# Tuning a minibinder against a secreted Streptomyces protein

The target is a secreted protein from Streptomyces, or possibly one domain of it.

Target sequence: MVRGWSGRGRRAASLGALTAALWLCVGGLFAGPPVQAASGGCAGRLARTVAFGEGELRVYKSRNQACAVTVARTAGERRRMAVSIQPRGGAPVRDAGRFTRYAGPVTVGAISRCVYVKGSVGGGSADSGWILC

Starting binder, 70 residues: DYYYIYQYYNQEFFQQLNRLENEGAESERIRRKIAALRRAFRQFKQLMRRGQFEQAEQQFEQELERILSQ

Predicted structure:
């Protein structure tokens, strides 16, 4: 029953994300890091992006959690960067330091509750307001 | 429990990896730290899959402390 083995698409979603770099090797020395690594370790789907001049906030949502990173628009220069995520009624979770690419990830439980996300890169910053309600 | 424990150490791993990479990923000393951190997190995930949550936490925290103190 060889035709019954059409479940090929399912295997592509494994931790083979580490092998996504193999997928992108065509264009040069390395086609870039795996997309999941570029998310700064956030799981789930990208639910919001809040852009500002020096970068952007990216907010990811999974079934039980919300996760955020602040991403610099231009990588390579070390800048003071920060991200925080606060669930409504709870304490914020933050990450800050001198980074070249991103700050975070920061994750909170977010089952049917709003989150407030803030981020900064150098002198620029943004916040999301209450989202994912 | 699983979601809280996994989420906490997943974000710790990536935050520390980001810090090490910014310290000087071309440095052999830093590369060794990054390799050790990745090994520690692989073992953490393995213990979590086996339901050994307390052991996963304790071992990862111990290894992380060792790596960062070098």
């Amino acid at each position: 029953m060889v035709r019954g083995w059409s479940g090929r698409g399912r295997r592509a979603a494994s931790l083979g994300a580490l092998t996504a770099a193999l997928w992108l090797c065509v264009g040069g020395l390395f086609a870039g890091p795996p997309v999941q690594a570029a998310s700064g370790g956030c799981a789930g789907r990208l639910a919001r992006t809040v852009a500002f001049g020096e970068g952007e906030l990216r907010v990811y949502k999974s079934r039980n959690q919300a996760c955020a990173v602040t991403v610099a628009r231009t990588a390579g220069e070390r800048r003071r960067m920060a991200v925080s995520i606060q669930p409504r009624g709870g304490a914020p979770v933050r990450d800050a330091g001198r980074f070249t690419r991103y700050a975070g990830p920061v994750t909170v439980g977010a089952i049917s509750r709003c989150v407030y996300v803030k981020g900064s890169v150098g002198g620029g910053s943004a916040d999301s307001g209450w989202i994912l309600c | 429990d699983y979601y809280y424990i996994y989420q906490y150490y997943n974000q710790e791993f990536f935050q520390q990896l980001n810090r090490l990479e910014n310290e000087g990923a071309e440095s052999e000393r830093i590369r060794r730290k990054i390799a050790a951190l990745r090994r520690a997190f692989r073992q953490f995930k393995q213990l979590m899959r086996r339901g050994q949550f307390e052991q996963a936490e304790q071992q990862f925290e111990q290894e992380l402390e060792r790596i960062l103190s070098q």

The site combines target strand residues, including Q65, D95, F99 and T107, with loops carrying G41 and T100 through P105. The binder meets it with helix 1.

Every structure here is computed, and every verdict on binding is a prediction drawn from a modeled interface, with nothing measured. Each binder mutant is built on and compared with the reference, the best design so far.

## Q7S, E12Q and R49L

Binder Q7 rests against target Q65 and T107, hydrogen-bonding to the latter's backbone. Binder E12 and R49 have no steady partners. What follows from shortening the first and making the others neutral?

Result: Predicted affinity rises, and this mutant becomes the reference. The pose shifts and S7 hydrogen-bonds to target Q65, while Q12 and L49 make no lasting contact. No single mutation can take the credit.

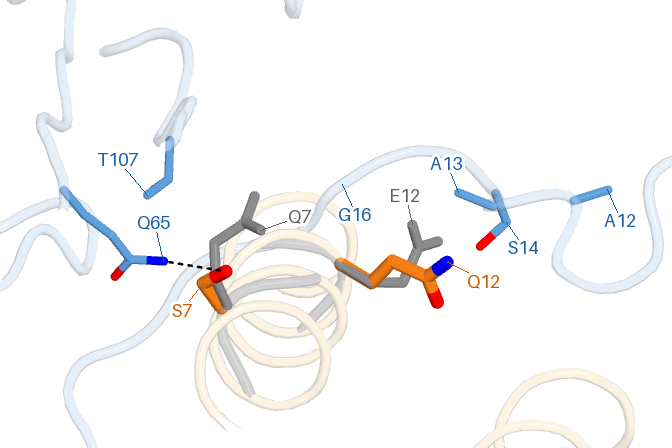
Q7S and E12Q with target A12, S14, Q65 and T107, showing old side chains in gray, new ones in orange and target residues in blue. Only one of the repeated predictions is pictured each time, with dashes for its possible hydrogen bonds; the text goes by what most predictions agree on, which may be fewer bonds.

## Y8E, L17M and E21M

Binder Y8 grazes target R11, while L17 and E21 have no steady contact in this reference. How do a glutamate and two methionines fare on helix 1?

Result: The mutant is a poorer predicted binder. In a shifted pose, M21 brushes target V26, binder Y4 meets target Q65, and binder Q11 meets target P105 and V106. These gains do not explain the decline.

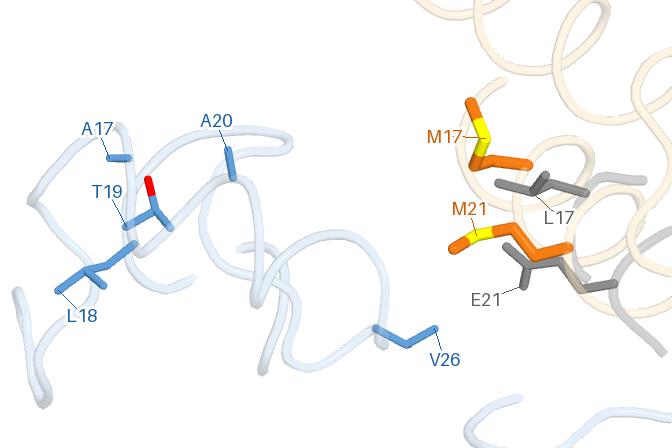
E21M and L17M with target A17 through A20 and V26.

## N18Y, N22R and K45L

Binder N18 and N22 both lie against target F99 and hydrogen-bond to the target backbone, at Y102 and T100 respectively. K45, on helix 2, has no regular partner. What if both asparagines grow and the lysine becomes leucine?

Result: Predicted affinity falls sharply. No reliable pose emerges. Larger side chains may crowd the target loop, though their effects cannot be separated.

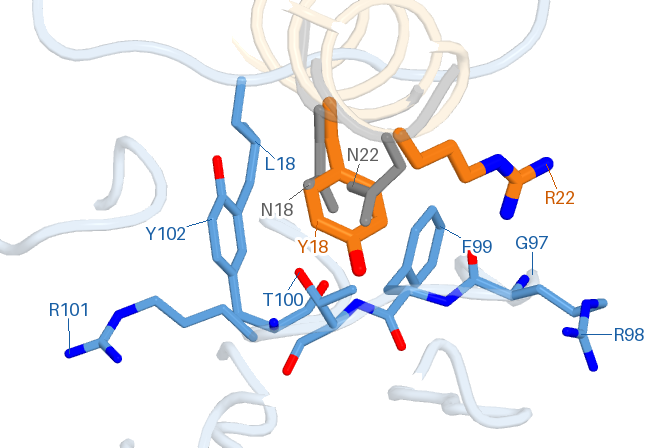
N18Y and N22R with target G97 through Y102.

## N10Y

Binder N10 hydrogen-bonds to the backbone of target G41. What does an aromatic ring do here?

Result: The mutant is predicted to bind more weakly. The pose shifts and Y10 only skims target G41, suggesting that the short amide is better placed to bond to this loop.

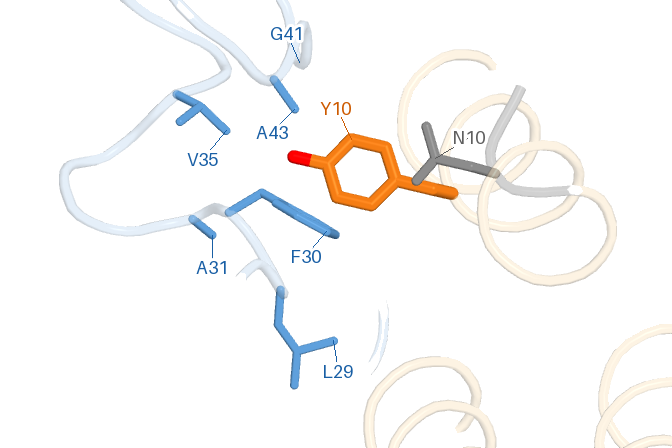
N10Y with target V35, G41 and A43.

## N22Y

Binder N22 touches target F99 and hydrogen-bonds to both backbone and side chain of target T100. How does tyrosine compare?

Result: Predicted affinity falls. As the binder shifts, Y22 lies against target R78, R98 and F99, with its backbone bonded to R78. The added surface apparently fails to repay the lost bonds to target T100.

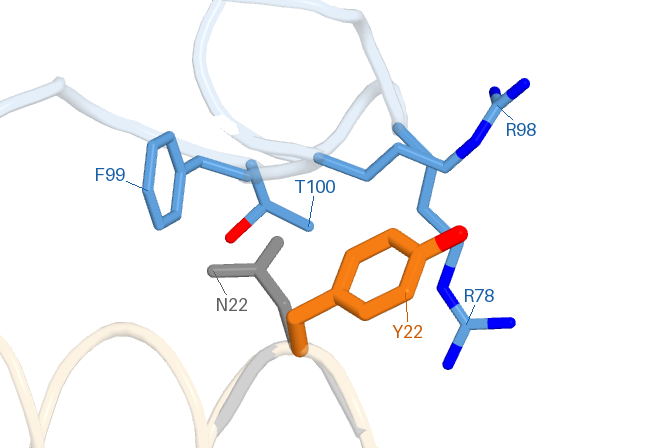
N22Y with target R78, R98, F99 and T100.

## R38H

Binder R38 sits on helix 2 without a steady target contact. What happens with histidine there?

Result: This is a poorer predicted binder. The pose moves, H38 meets target P33, and binder Y3 and Y4 settle against target Q65. The contacts offer no clear reason for the loss.

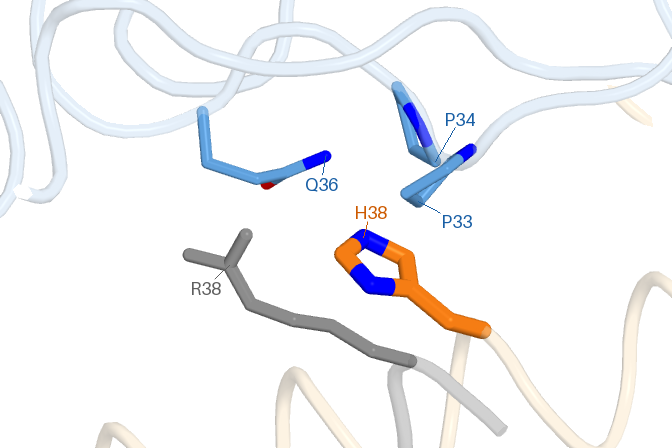
R38H with target P33, P34 and Q36.

## N10E, R38Y and E57Y

Binder N10 bonds to the backbone of target G41, whereas R38 and E57 have no lasting partners. What comes of one mutation in each helix?

Result: The mutant is predicted to bind far more weakly, and its placement is uncertain. Glutamate cannot donate a side-chain hydrogen bond as asparagine can, which may matter, but either tyrosine could also contribute.

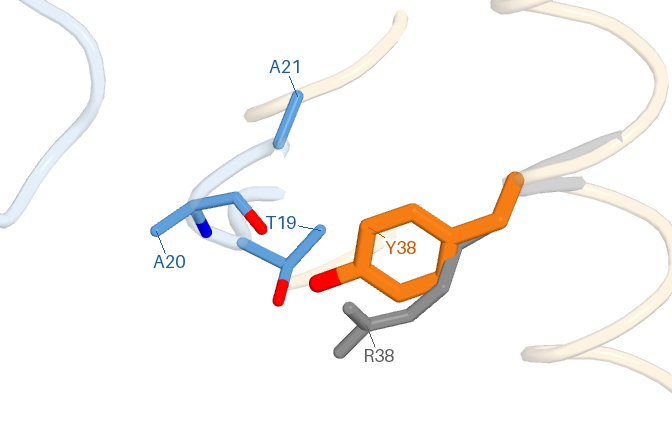
R38Y with target T19, A20 and A21.

## N22S

Binder N22 still leans on target F99 and bonds to the backbone and side chain of target T100. What does a shorter polar residue do?

Result: Predicted affinity rises greatly, and N22S joins the reference. S22 keeps target F99 and the T100 backbone bond but gives up the side-chain bond. The pose shifts, so the compact hydroxyl may let the helix sit more comfortably against the loop.

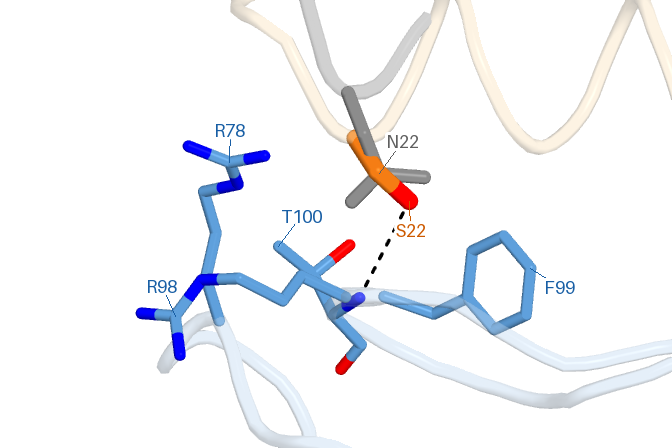
N22S with target R78, R98, F99 and T100.

## N18G

Binder N18 nestles against target F99 and Y102 and hydrogen-bonds to the Y102 backbone. What happens without its side chain?

Result: The mutant is a far poorer predicted binder, with no dependable pose. Losing both packing and the hydrogen bond is a likely cause, and glycine may also loosen the helix.

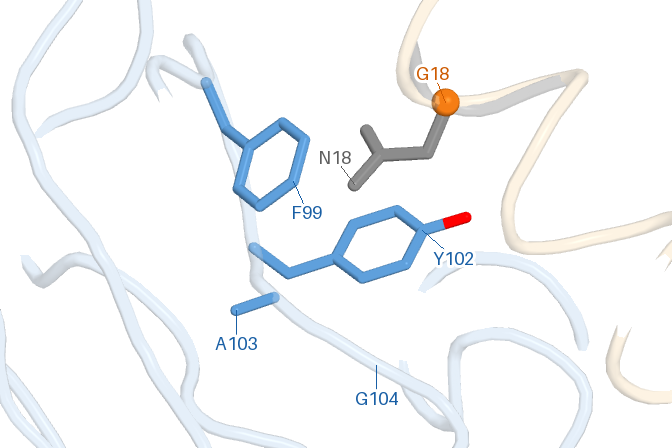
N18G with target F99, Y102, A103 and G104.

## Q11E

Binder Q11 contacts target P105 and bonds to the backbone of target T107. How does an acid of similar shape fare?

Result: Predicted affinity drops. In a shifted pose, E11 keeps those contacts and adds packing and a backbone bond at target V106. One possible reason is the cost of drawing a charge out of water without a salt bridge.

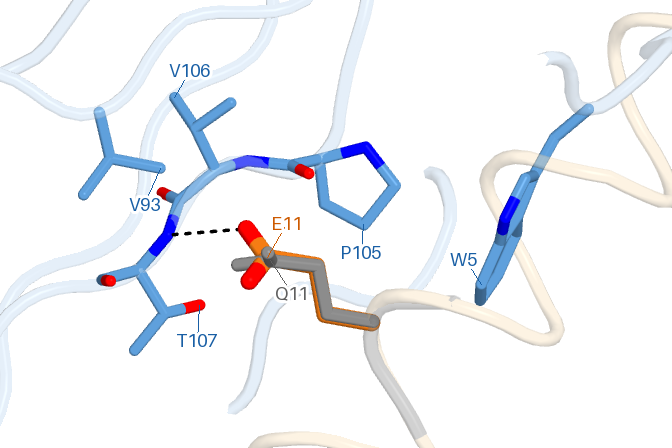
Q11E with target V93, P105, V106 and T107.

## S7Q, F14Y and N18Q

Binder S7 bonds to target Q65, F14 lies against target G41 and P105, and N18 holds the backbone of target Y102. What if each side chain grows a little?

Result: Binding is predicted to be much weaker. Q7 touches target Q65 without the hydrogen bond, and Y14 adds contacts with target G40 and Y102. Q18 keeps its aromatic neighbors but loses the backbone bond, a plausible cause that this mutant does not isolate.

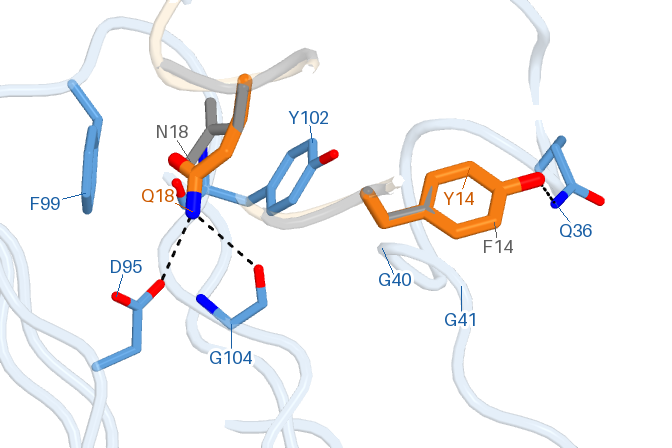
F14Y and N18Q with target G40, G41, F99 and Y102.

## N18V, R19I and S22Y

Binder N18, R19 and S22 all touch target F99 and bond to the target backbone, and R19 forms a salt bridge with target D95. How do more hydrophobic residues fare around that ring?

Result: Predicted affinity falls steeply, and the binder cannot be placed with confidence. Valine and isoleucine cannot supply the former polar bonds, which probably contributes.

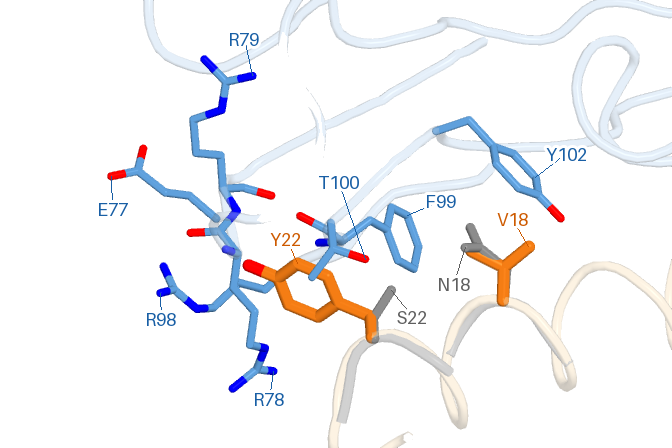
N18V and S22Y with target R78, F99, T100 and Y102.

## S22G

Binder S22 touches target F99 and bonds to the backbone of target T100. What does going smaller still achieve?

Result: The mutant is predicted to bind far more weakly. Both contacts vanish as the pose shifts, leaving a bond from the G22 backbone to target R78. Small size alone seems insufficient without the hydroxyl.

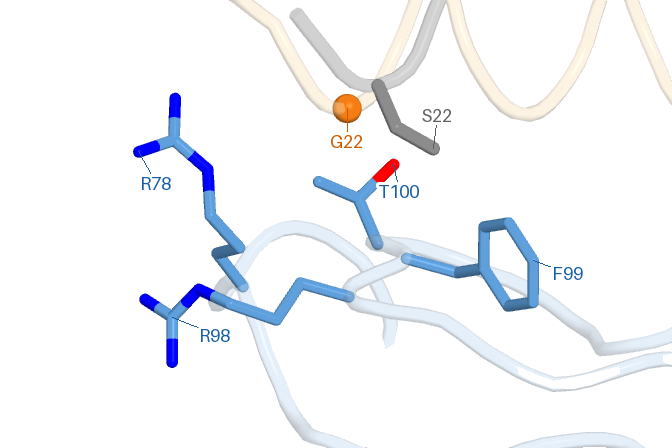
S22G with target R78, R98, F99 and T100.

## Y3F, F14L and S22Q

Binder Y3 grazes target Q65, F14 covers target G41 and P105, and S22 engages target F99 and T100. What follows from trimming both aromatics and lengthening the serine?

Result: This is a much poorer predicted binder, and it adopts a different pose. F3 has no steady contact, L14 keeps only target P105, and Q22 bonds to the target backbone from T100 to Y102. Reduced packing or the longer reach of Q22 may displace the helix.

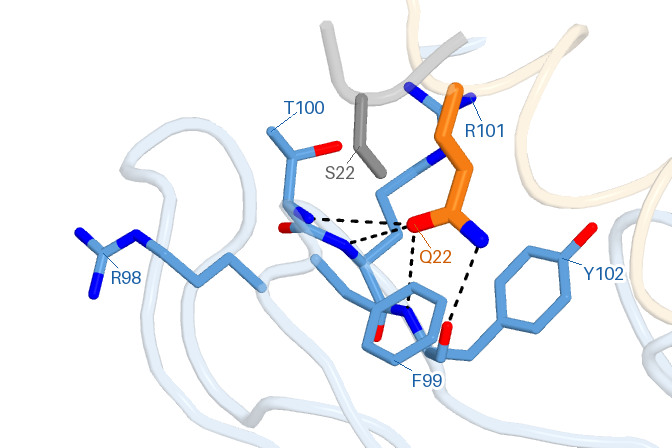
S22Q with target R98 through Y102.

## Y3K, Y4L and R19I

Binder Y3 and Y4 lightly touch target Q65. R19 pairs with target D95, bonds to the backbone of target A96 and lies along target F99. What happens when the positive charge moves to the start of the helix?

Result: Predicted affinity falls. I19 merely brushes target F99, L4 grazes target Q65, and K3 sits near target R63. Both the lost salt bridge and the new like-charge pairing could be responsible.

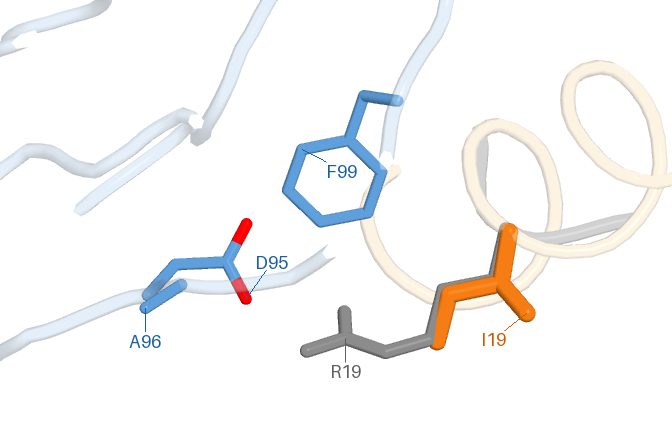
R19I with target D95, A96 and F99.

## S7Q, S22D and L47A

Binder S7 bonds to target Q65 and S22 to the backbone of target T100, while L47, on helix 2, has no steady partner. How do glutamine, aspartate and alanine compare?

Result: The mutant is predicted to bind more weakly. Q7 regains target T107 and D22 forms a salt bridge with target R101, but the pose shifts and binder N10 loses its bond to target G41. That loss may offset the gains.

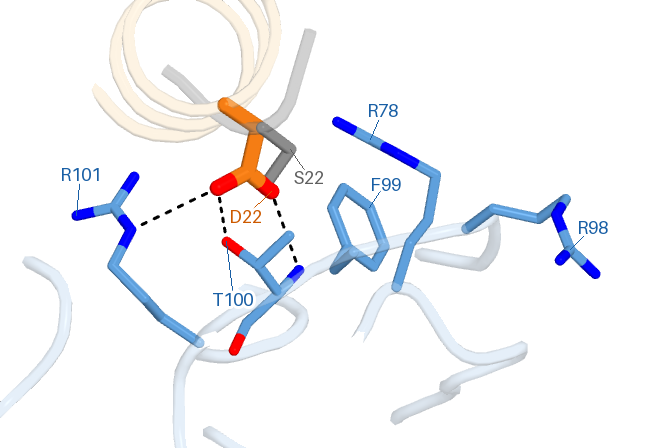
S22D with target R78, F99, T100 and R101.

## S22D

Binder S22 rests on target F99 beside its bond to target T100. What does aspartate do on its own?

Result: Predicted affinity falls, so the reference stands. D22 bonds to target T100 and R78 and pairs with target R101, but leaves target F99. The lost packing and the cost of partly burying a charge may outweigh the salt bridge.

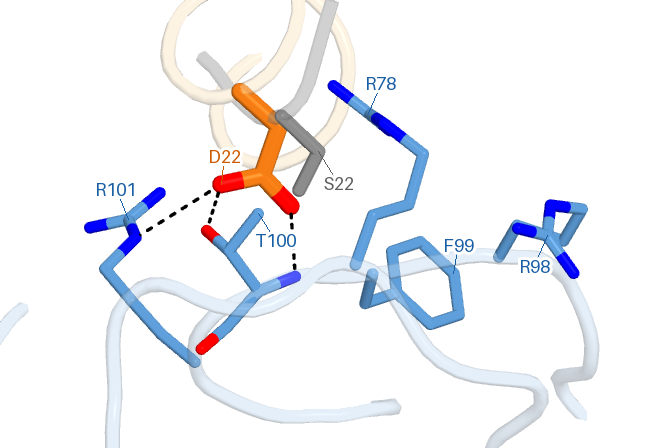
S22D with target R78 and R98 through R101.

## What this target wants from a binder

The best design carries Q7S, E12Q, N22S and R49L, and is predicted to bind far more tightly than the start.

Final sequence: DYYYIYSYYNQQFFQQLNRLESEGAESERIRRKIAALRRAFRQFKQLMLRGQFEQAEQQFEQELERILSQ

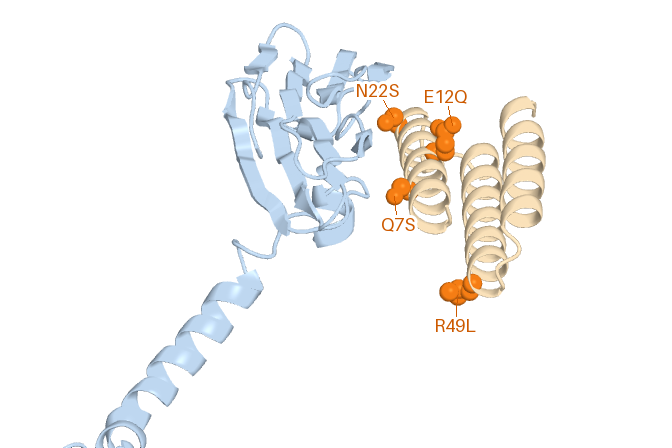
The whole final complex, with the target pale blue, the binder pale orange and side chains that differ from the start as orange spheres.

The predictions favor a helix whose neutral polar side chains bond to exposed target backbone: binder N10 to target G41, Q11 to target T107, N18 to target Y102 and S22 to target T100. Single mutations support each choice, most strongly asparagine at 18 and serine at 22.

The favored design also keeps binder F14 against target G41 and P105, R19 paired with target D95, and S7 bonded to target Q65, though these positions change only in combination. Binder Q15, never varied, bonds to the backbone of target P105, and binder E21 pairs with target R101.

The predictions disfavor glycine at binder positions 18 and 22, tyrosine at 10 and 22, and acids at 11 and 22. On this surface, extra contacts often accompany lower predicted affinity, and a side chain's length and polarity appear to matter more than how much it touches.